# Designing a minibinder against an Acetobacteraceae DUF6968 domain-containing protein

Target sequence: MDERADDVFATRTLEVDGVPCFHLRVFKPMPEDDGAYWRCRYVIEGPLTRHSGSQCGIDGMQALLHAIYILGVEAELSEENLTGRLSWDGQSKHFGFPPGDADPGRAEVIRLAQQSQSK

Starting binder: SYIRIFIMVNQEKIPGLENLEDLEKMTPSEILELFEEILETEDLTNSQRARLAVAIYILRQFIEKYPQLDGKATIEVDGEGLLTVTGPADELQ

Co-folded model of the target and the binder:
């Protein structure tokens, strides 16, 4: 789906088993409800993960930051990652998304998801 | 003047959040505790976990930065699952 290709604001591509086929895209944040809030749409397309959504904020920067946050979580929780296949520039220690380990809530969500997968 | 945050709680079926309008009766801290409990106790897909992760992140930032607004915030949920938390900024001065 690319009817919004001209609205793509930023992308990242991760490797699945070394093949660069896991695509993350954020779109230009747009005001809604006469500027009462902003929405930033995003898309994830990988071999085992196909998802789209949006995040909101008080302005375009906050909406974008929230979209980038959920993309980081989505990559960490993806089946591609939970089965050990995901990498970024040849390494799997991190995928370059803030806030990383500095957010204990995100770390806890990821830990719980990994525990659920090992049941 | 107001402090506002916006959380996409999502329109679909997170177990334990079937009636999003119930959130309007709660404080931000009570909502945070509910989301954390759902994450710990419910059988969630990874997409559902990611949605709760961003909601928890946003709520924690608000509560840590504006603890005085917790009991004074107004919660609104729209038909698309957008949660708006509004706190009176004059309580910060």
């Amino acid at each position: 789906m690319d009817e919004r290709a001209d609205d793509v604001f930023a992308t990242r591509t991760l490797e699945v088993d070394g093949v660069p086929c896991f695509h993350l895209r954020v779109f230009k944040p747009m005001p809604e409800d006469d500027g009462a809030y902003w929405r930033c749409r995003y898309v994830i397309e990988g071999p085992l993960t196909r998802h789209s959504g949006s995040q909101c904020g008080i302005d375009g920067m906050q909406a974008l930051l929230h979209a980038i946050y959920i993309l980081g979580v989505e990559a960490e929780l993806s089946e591609e990652n939970l089965t050990g296949r995901l990498s970024w520039d040849g390494q799997s220690k991190h995928f370059g998304f803030p806030p990383g380990d500095a957010d204990p809530g995100r770390a806890e969500v990821i830990r719980l998801a990994q525990q659920s997968q090992s049941k | 003047s107001y402090i506002r945050i916006f959380i996409m709680v999502n329109q679909e079926k997170i177990p334990g959040l079937e009636n999003l309008e119930d959130l309007e009766k709660m404080t931000p801290s009570e909502i945070l505790e509910l989301f954390e409990e759902i994450l710990e106790t419910e059988d969630l897909t990874n997409s559902q976990r990611a949605r709760l992760a961003v909601a928890i992140y946003i709520l924690r930032q608000f509560i840590e930065k504006y603890p005085q607004l917790d009991g004074k915030a107004t919660i609104e949920v729209d038909g698309e699952g957008l949660l708006t938390v509004t706190g009176p900024a004059d309580e910060l001065q």

None of these binders was made or assayed; all structures and binding effects are computed predictions.

## Step 1: V54L

The change V54L, in the binder's third helix, was predicted to be tolerated. Leucine kept valine's contacts with target Q55, Y69 and I70 and also reached H66 and V109, but binder A53 lost target V73. With no net benefit, the starting design remained the incumbent.

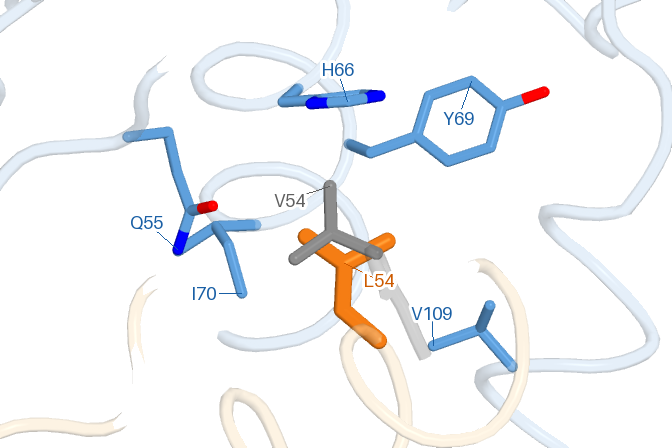
Binder V54L (old side chain gray, new orange) with target Q55, H66, Y69, I70 and V109 (blue). Here and below, any dashes link polar atoms that lie close in one sampled model; a bond that most other predictions lack is treated as absent in the text.

## Step 2: I58V

I58V was predicted to impair binding severely. Isoleucine in the third helix had rested against target H66, whereas valine, one carbon smaller, made no lasting target contact. That extra reach appeared to matter, and I58 stayed.

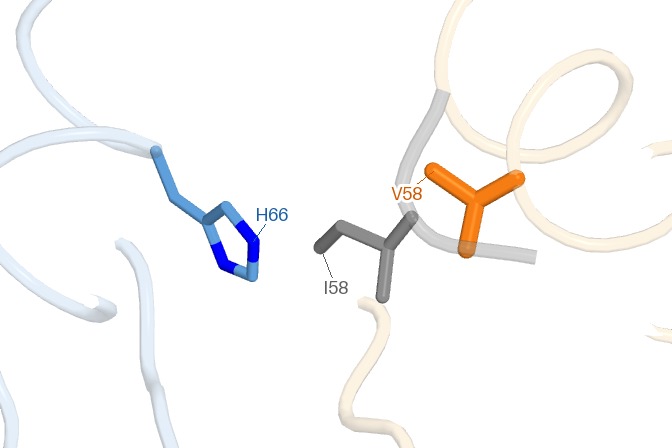
Binder I58V with target H66.

## Step 3: S47P

S47P was predicted to improve binding and gave a new incumbent. Serine had only grazed target H51 and E74, while the proline ring settled against H51. Proline often suits a helix's first turn, and this fit may have outweighed the loss of binder R51's hydrogen bond to target Y42.

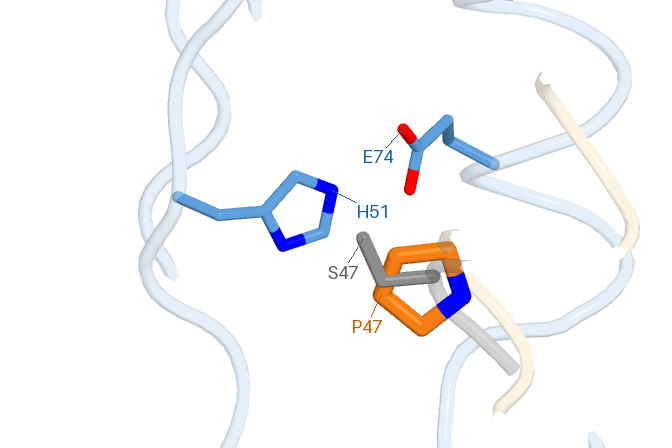
Binder S47P with target H51 and E74.

## Step 4: I38V and A53R

The variant carrying I38V and A53R was expected to be a stronger binder and became the incumbent. Position 38, in the second helix, had no persistent target contact before or after. Arginine at 53 kept alanine's contacts with target V73 and V109 and extended to G105 and E108. Its longer reach was a plausible benefit, although neither change was tried alone.

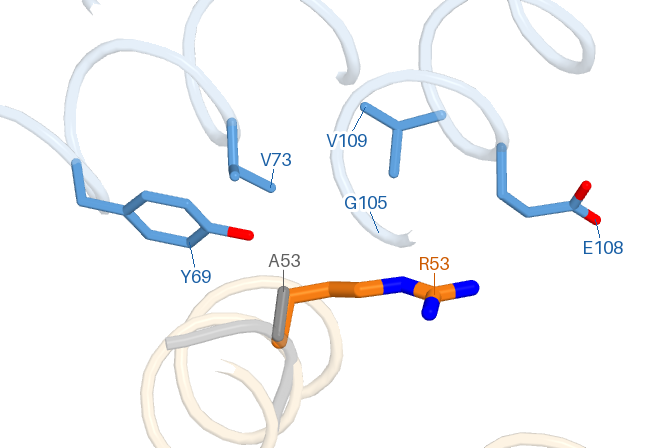
Binder A53R with target V73, G105, E108 and V109.

## Step 5: R49H, R51Q, Y57W and L82A

Together, R49H, R51Q, Y57W and L82A were predicted to be highly damaging. Histidine lay closer against target L77, glutamine only brushed I70, and tryptophan added L65 to tyrosine's contacts. Alanine at 82, however, gave up leucine's nonpolar contact with target Y37 and C56, one possible cost. The set was discarded.

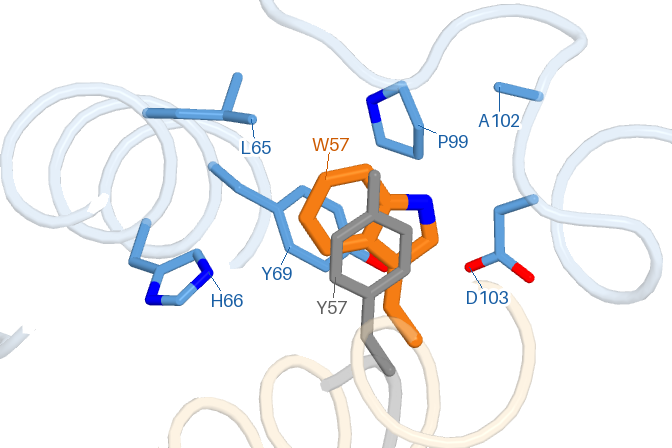
Binder Y57W with target L65, Y69, P99 and D103.

## Step 6: Q11E

The predicted effect of Q11E was neutral. Glutamine in this binder loop had skimmed target S52, G53 and S54; glutamate hydrogen-bonded to S54, including its backbone. Binder Y57 meanwhile lost target P99, perhaps offsetting the gain, and the incumbent stood.

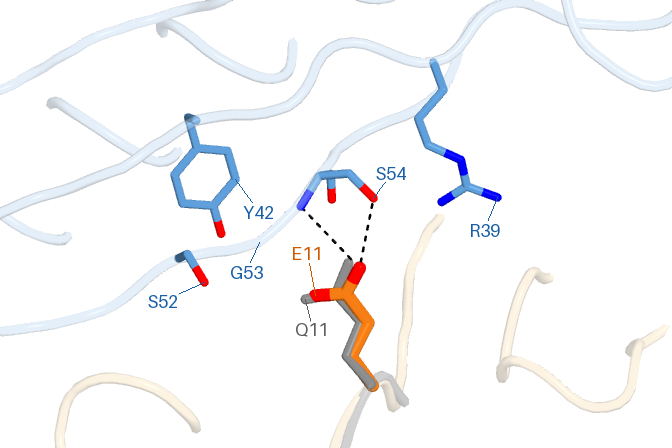
Binder Q11E with target S52, G53 and S54.

## Step 7: Q11E, N46S, R53I and V54A

Combining Q11E, N46S, R53I and V54A was predicted to be advantageous, and all four were carried forward. Glutamate again bonded to target S54 and now lay against G53. Serine preserved asparagine's hydrogen bond to the backbone of target L77.

Isoleucine traded arginine's contacts with target E108 and V109 for Y69, keeping V73 and G105. Alanine retained target Y69 and I70 but released Q55, and binder R51 gained a bond to the target's S54 backbone. A branched nonpolar residue beside a small one may have fitted the target helix better, but no single change could be credited.

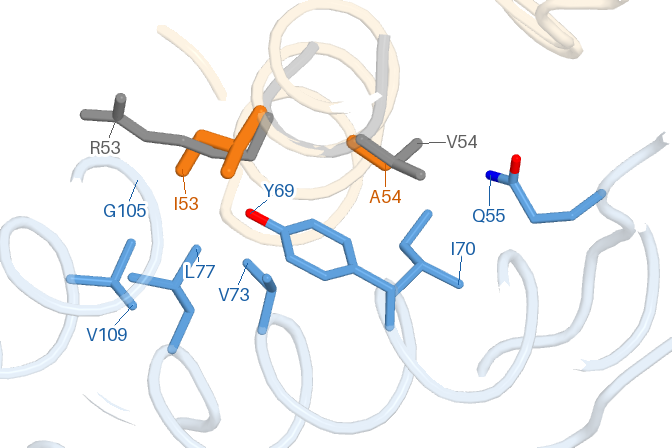
Binder R53I and V54A with target Q55, Y69, I70, V73 and G105.

## Step 8: I53Y and Y57L

With I53Y and Y57L, the design was expected to be a much weaker binder. Both positions lost target Y69: the new tyrosine lay among V73, L77, V109 and A113, and leucine met P99 and R106. The binder shifted, forming new backbone hydrogen bonds along its first strand but losing its hold on target L77. Both changes were dropped.

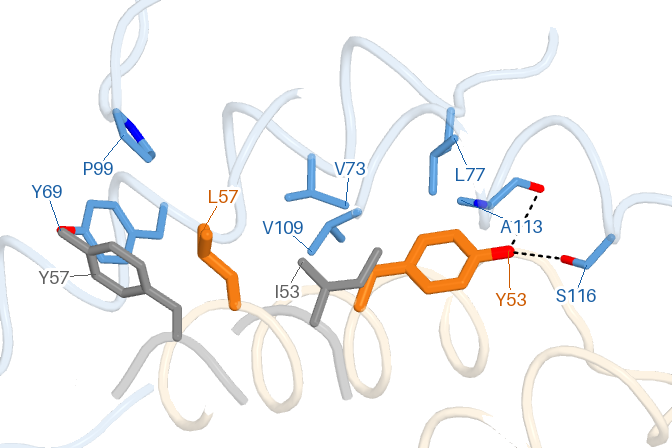
Binder I53Y and Y57L with target Y69, V73, L77, P99 and V109.

## Step 9: M8L, K13F, A50K and Y57Q

The predicted effect of M8L, K13F, A50K and Y57Q was strongly negative, and the incumbent stayed. No reliable binding arrangement emerged, so the cause remained uncertain. Binder M8 and K13 had made little or no target contact. Lysine may have crowded alanine's place against target V73 and E74, and glutamine removed the ring that had met Y69 and D103.

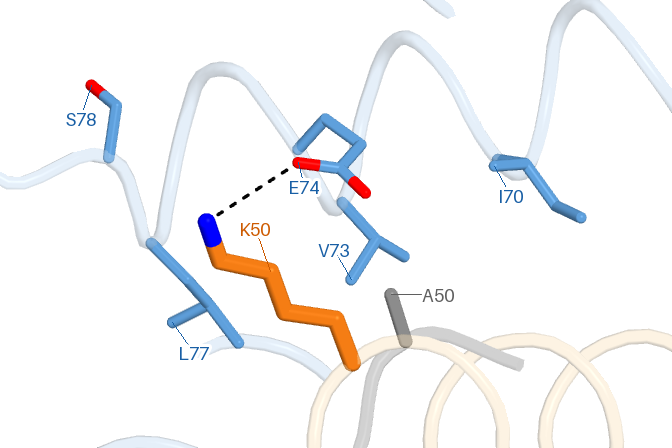
Binder A50K with target I70, V73, E74 and L77.

## Step 10: R51N and Y57F

R51N with Y57F was predicted to impair binding greatly. The shorter asparagine lost arginine's hydrogen bonds to target Y42 and S54. Phenylalanine, lacking tyrosine's hydroxyl, left target Y69 and D103 for P99, G105 and V109 as the binder repositioned. Either change could have caused the shift, and neither was kept.

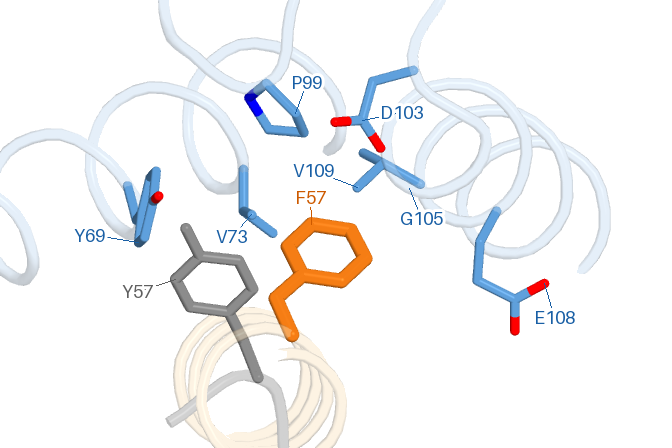
Binder Y57F with target Y69, P99, D103, G105 and V109.

## Step 11: E11Q, P47Y, R51L and A54Y

E11Q, P47Y, R51L and A54Y were jointly predicted to be very damaging. Tyrosine at 47 hydrogen-bonded to target Y42, and tyrosine at 54 reached H66. Yet glutamine lost glutamate's bonds to target S54, and leucine could not reproduce arginine's bonds to Y42 and S54. The added aromatic surface apparently did not compensate, so the incumbent remained.

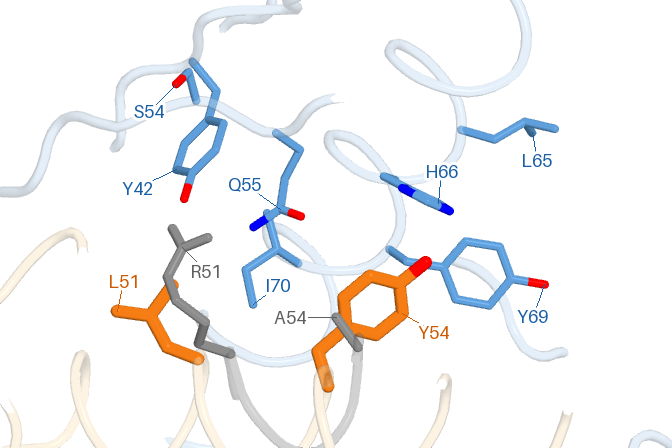
Binder A54Y and R51L with target Y42, S54, H66, Y69 and I70.

## Step 12: E11R, E12Y, P47D and L82W

Introducing E11R, E12Y, P47D and L82W was predicted to impair binding sharply, and the set was rejected. The variant could not be placed dependably on the target. It had reversed the charge facing target S54, replaced the residues touching or grazing H51, and added bulk beside Y37 and C56; their separate effects could not be resolved.

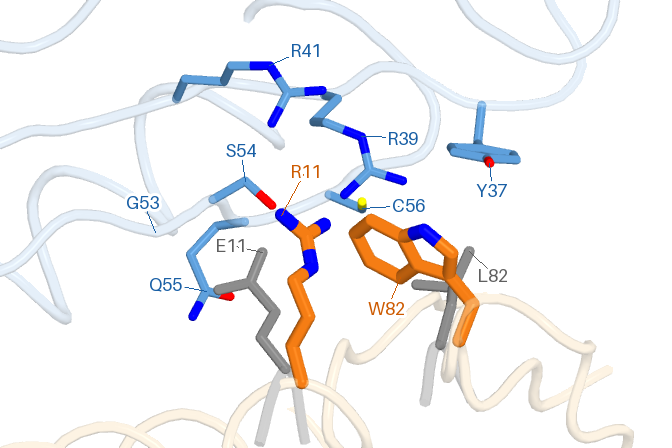
Binder E11R and L82W, with the variant overlaid on the earlier design's pose, near target Y37, G53, S54 and C56.

## Step 13: R4L, R49F, A54G and E80Q

For R4L, R49F, A54G and E80Q, the predicted effect was heavily negative. Leucine preserved arginine's contact with target I58, but position 49 moved from L77 to A113. Glycine, with no methyl group, scarcely met target Y69 and I70, and glutamine reduced the salt bridge with R39 to a hydrogen bond. These losses may have accumulated, and none of the changes was retained.

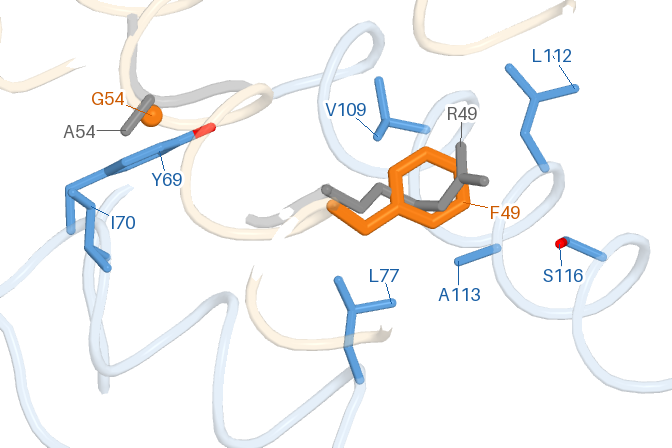
Binder R49F and A54G with target Y69, I70, L77 and A113.

## Step 14: S46V and A54L

The design bearing S46V and A54L was expected to be a far weaker binder and was set aside. Valine lost serine's hydrogen bond to target L77 and met L112 instead. Leucine left target Y69 and I70 for V73, G105 and V109, and the displaced binder lost its E11 bonds to target S54. Leucine had been tolerated in step 1, suggesting that the fault lay with valine or with leucine's different neighbours.

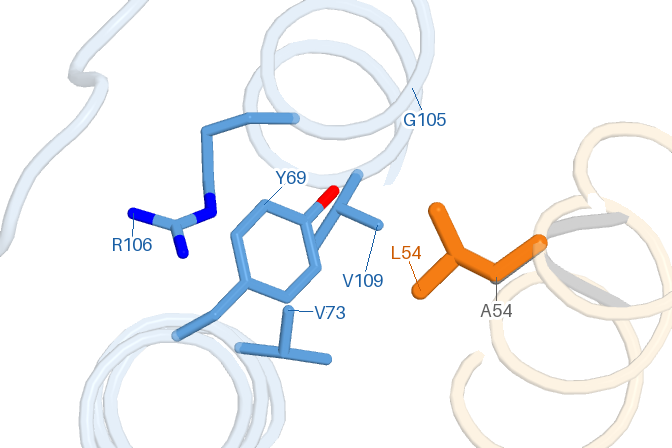
Binder A54L, with the old binder overlaid on the new pose, near target Y69, V73, G105 and V109.

## Step 15: E80P

E80P was predicted to be damaging. This loop glutamate had formed a salt bridge with target R39, despite lying near the like-charged E32. Proline made no sustained target contact, and binder R51 also lost target S54. The ion pair seemed worth its nearby repulsion, though proline may also have distorted the loop; E80 stayed.

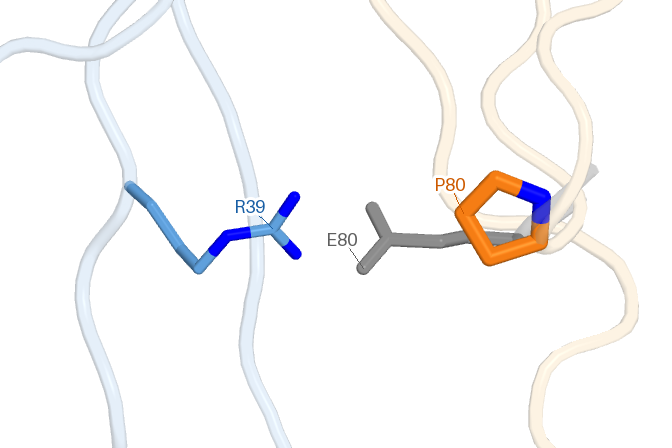
Binder E80P with target R39.

## Step 16: E11Y and I53F

E11Y and I53F were predicted to impair binding and were not adopted. Tyrosine lost glutamate's hold on target G53 and S54. Phenylalanine spread to target L77, E108 and V109 but left Y69, as tyrosine had in step 8, hinting that a ring fitted here less well than isoleucine.

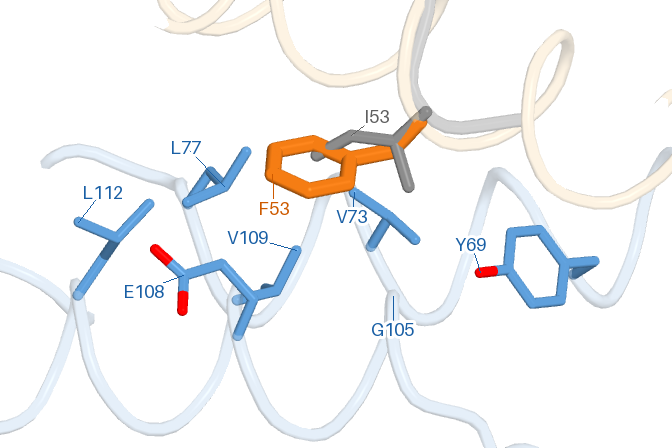
Binder I53F with target Y69, V73, L77, E108 and V109.

## Step 17: F6E, E11N, R49M and I58H

F6E, E11N, R49M and I58H together were predicted to be severely damaging, leaving the incumbent in place. No trustworthy complex was obtained. The changes disturbed contacts with target S54, L77 and H66, and put a charge where phenylalanine had covered Y37, C56, G57 and I58. Burying that charge was one plausible penalty.

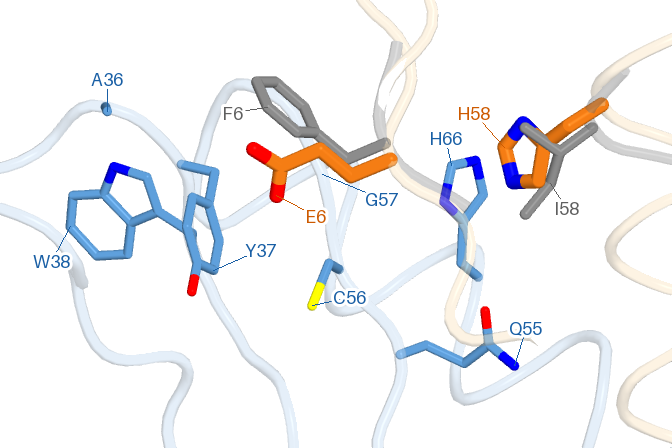
Binder F6E and I58H, with the variant overlaid on the earlier design's pose, near target Y37, C56, G57 and H66.

## The resulting design

The best design came from step 7 and differed from the start by Q11E, I38V, N46S, S47P, A53I and V54A. It was expected to be a much stronger binder, with a confidently modelled interface.

Final binder: SYIRIFIMVNEEKIPGLENLEDLEKMTPSEILELFEEVLETEDLTSPQRARLIAAIYILRQFIEKYPQLDGKATIEVDGEGLLTVTGPADELQ

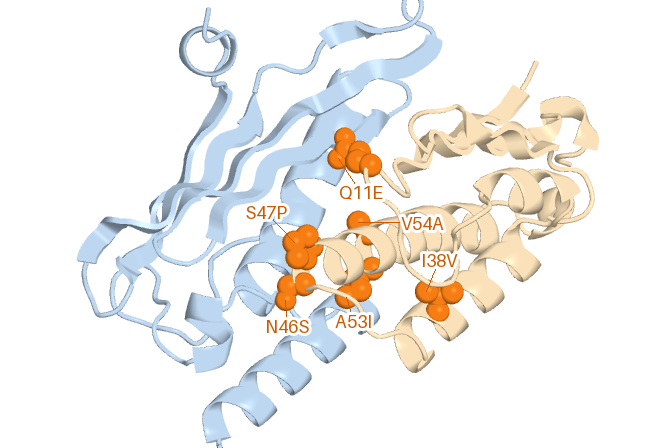
The final complex, with the target pale blue, the binder pale orange and side chains differing from the start as orange spheres.

## What this target wants from a binder

The predictions favored a closely fitted third helix along target H66 to L77: small A50 and A54, nonpolar I53 and I58, Y57 against target Y69 and D103, and P47 against target H51. On the target's strands, binder F6 and L82 provided nonpolar cover for Y37 and C56. Polar anchors completed the interface, with binder E11 and R51 bonding to target S54, binder S46 to target L77, and binder E80 pairing with target R39.

Single changes argued against shortening binder I58 or putting proline at 80. Combined changes suggested, less conclusively, avoiding aromatic residues at 53, replacements for R51 or Y57, and bulk that added contacts at the expense of hydrogen bonds.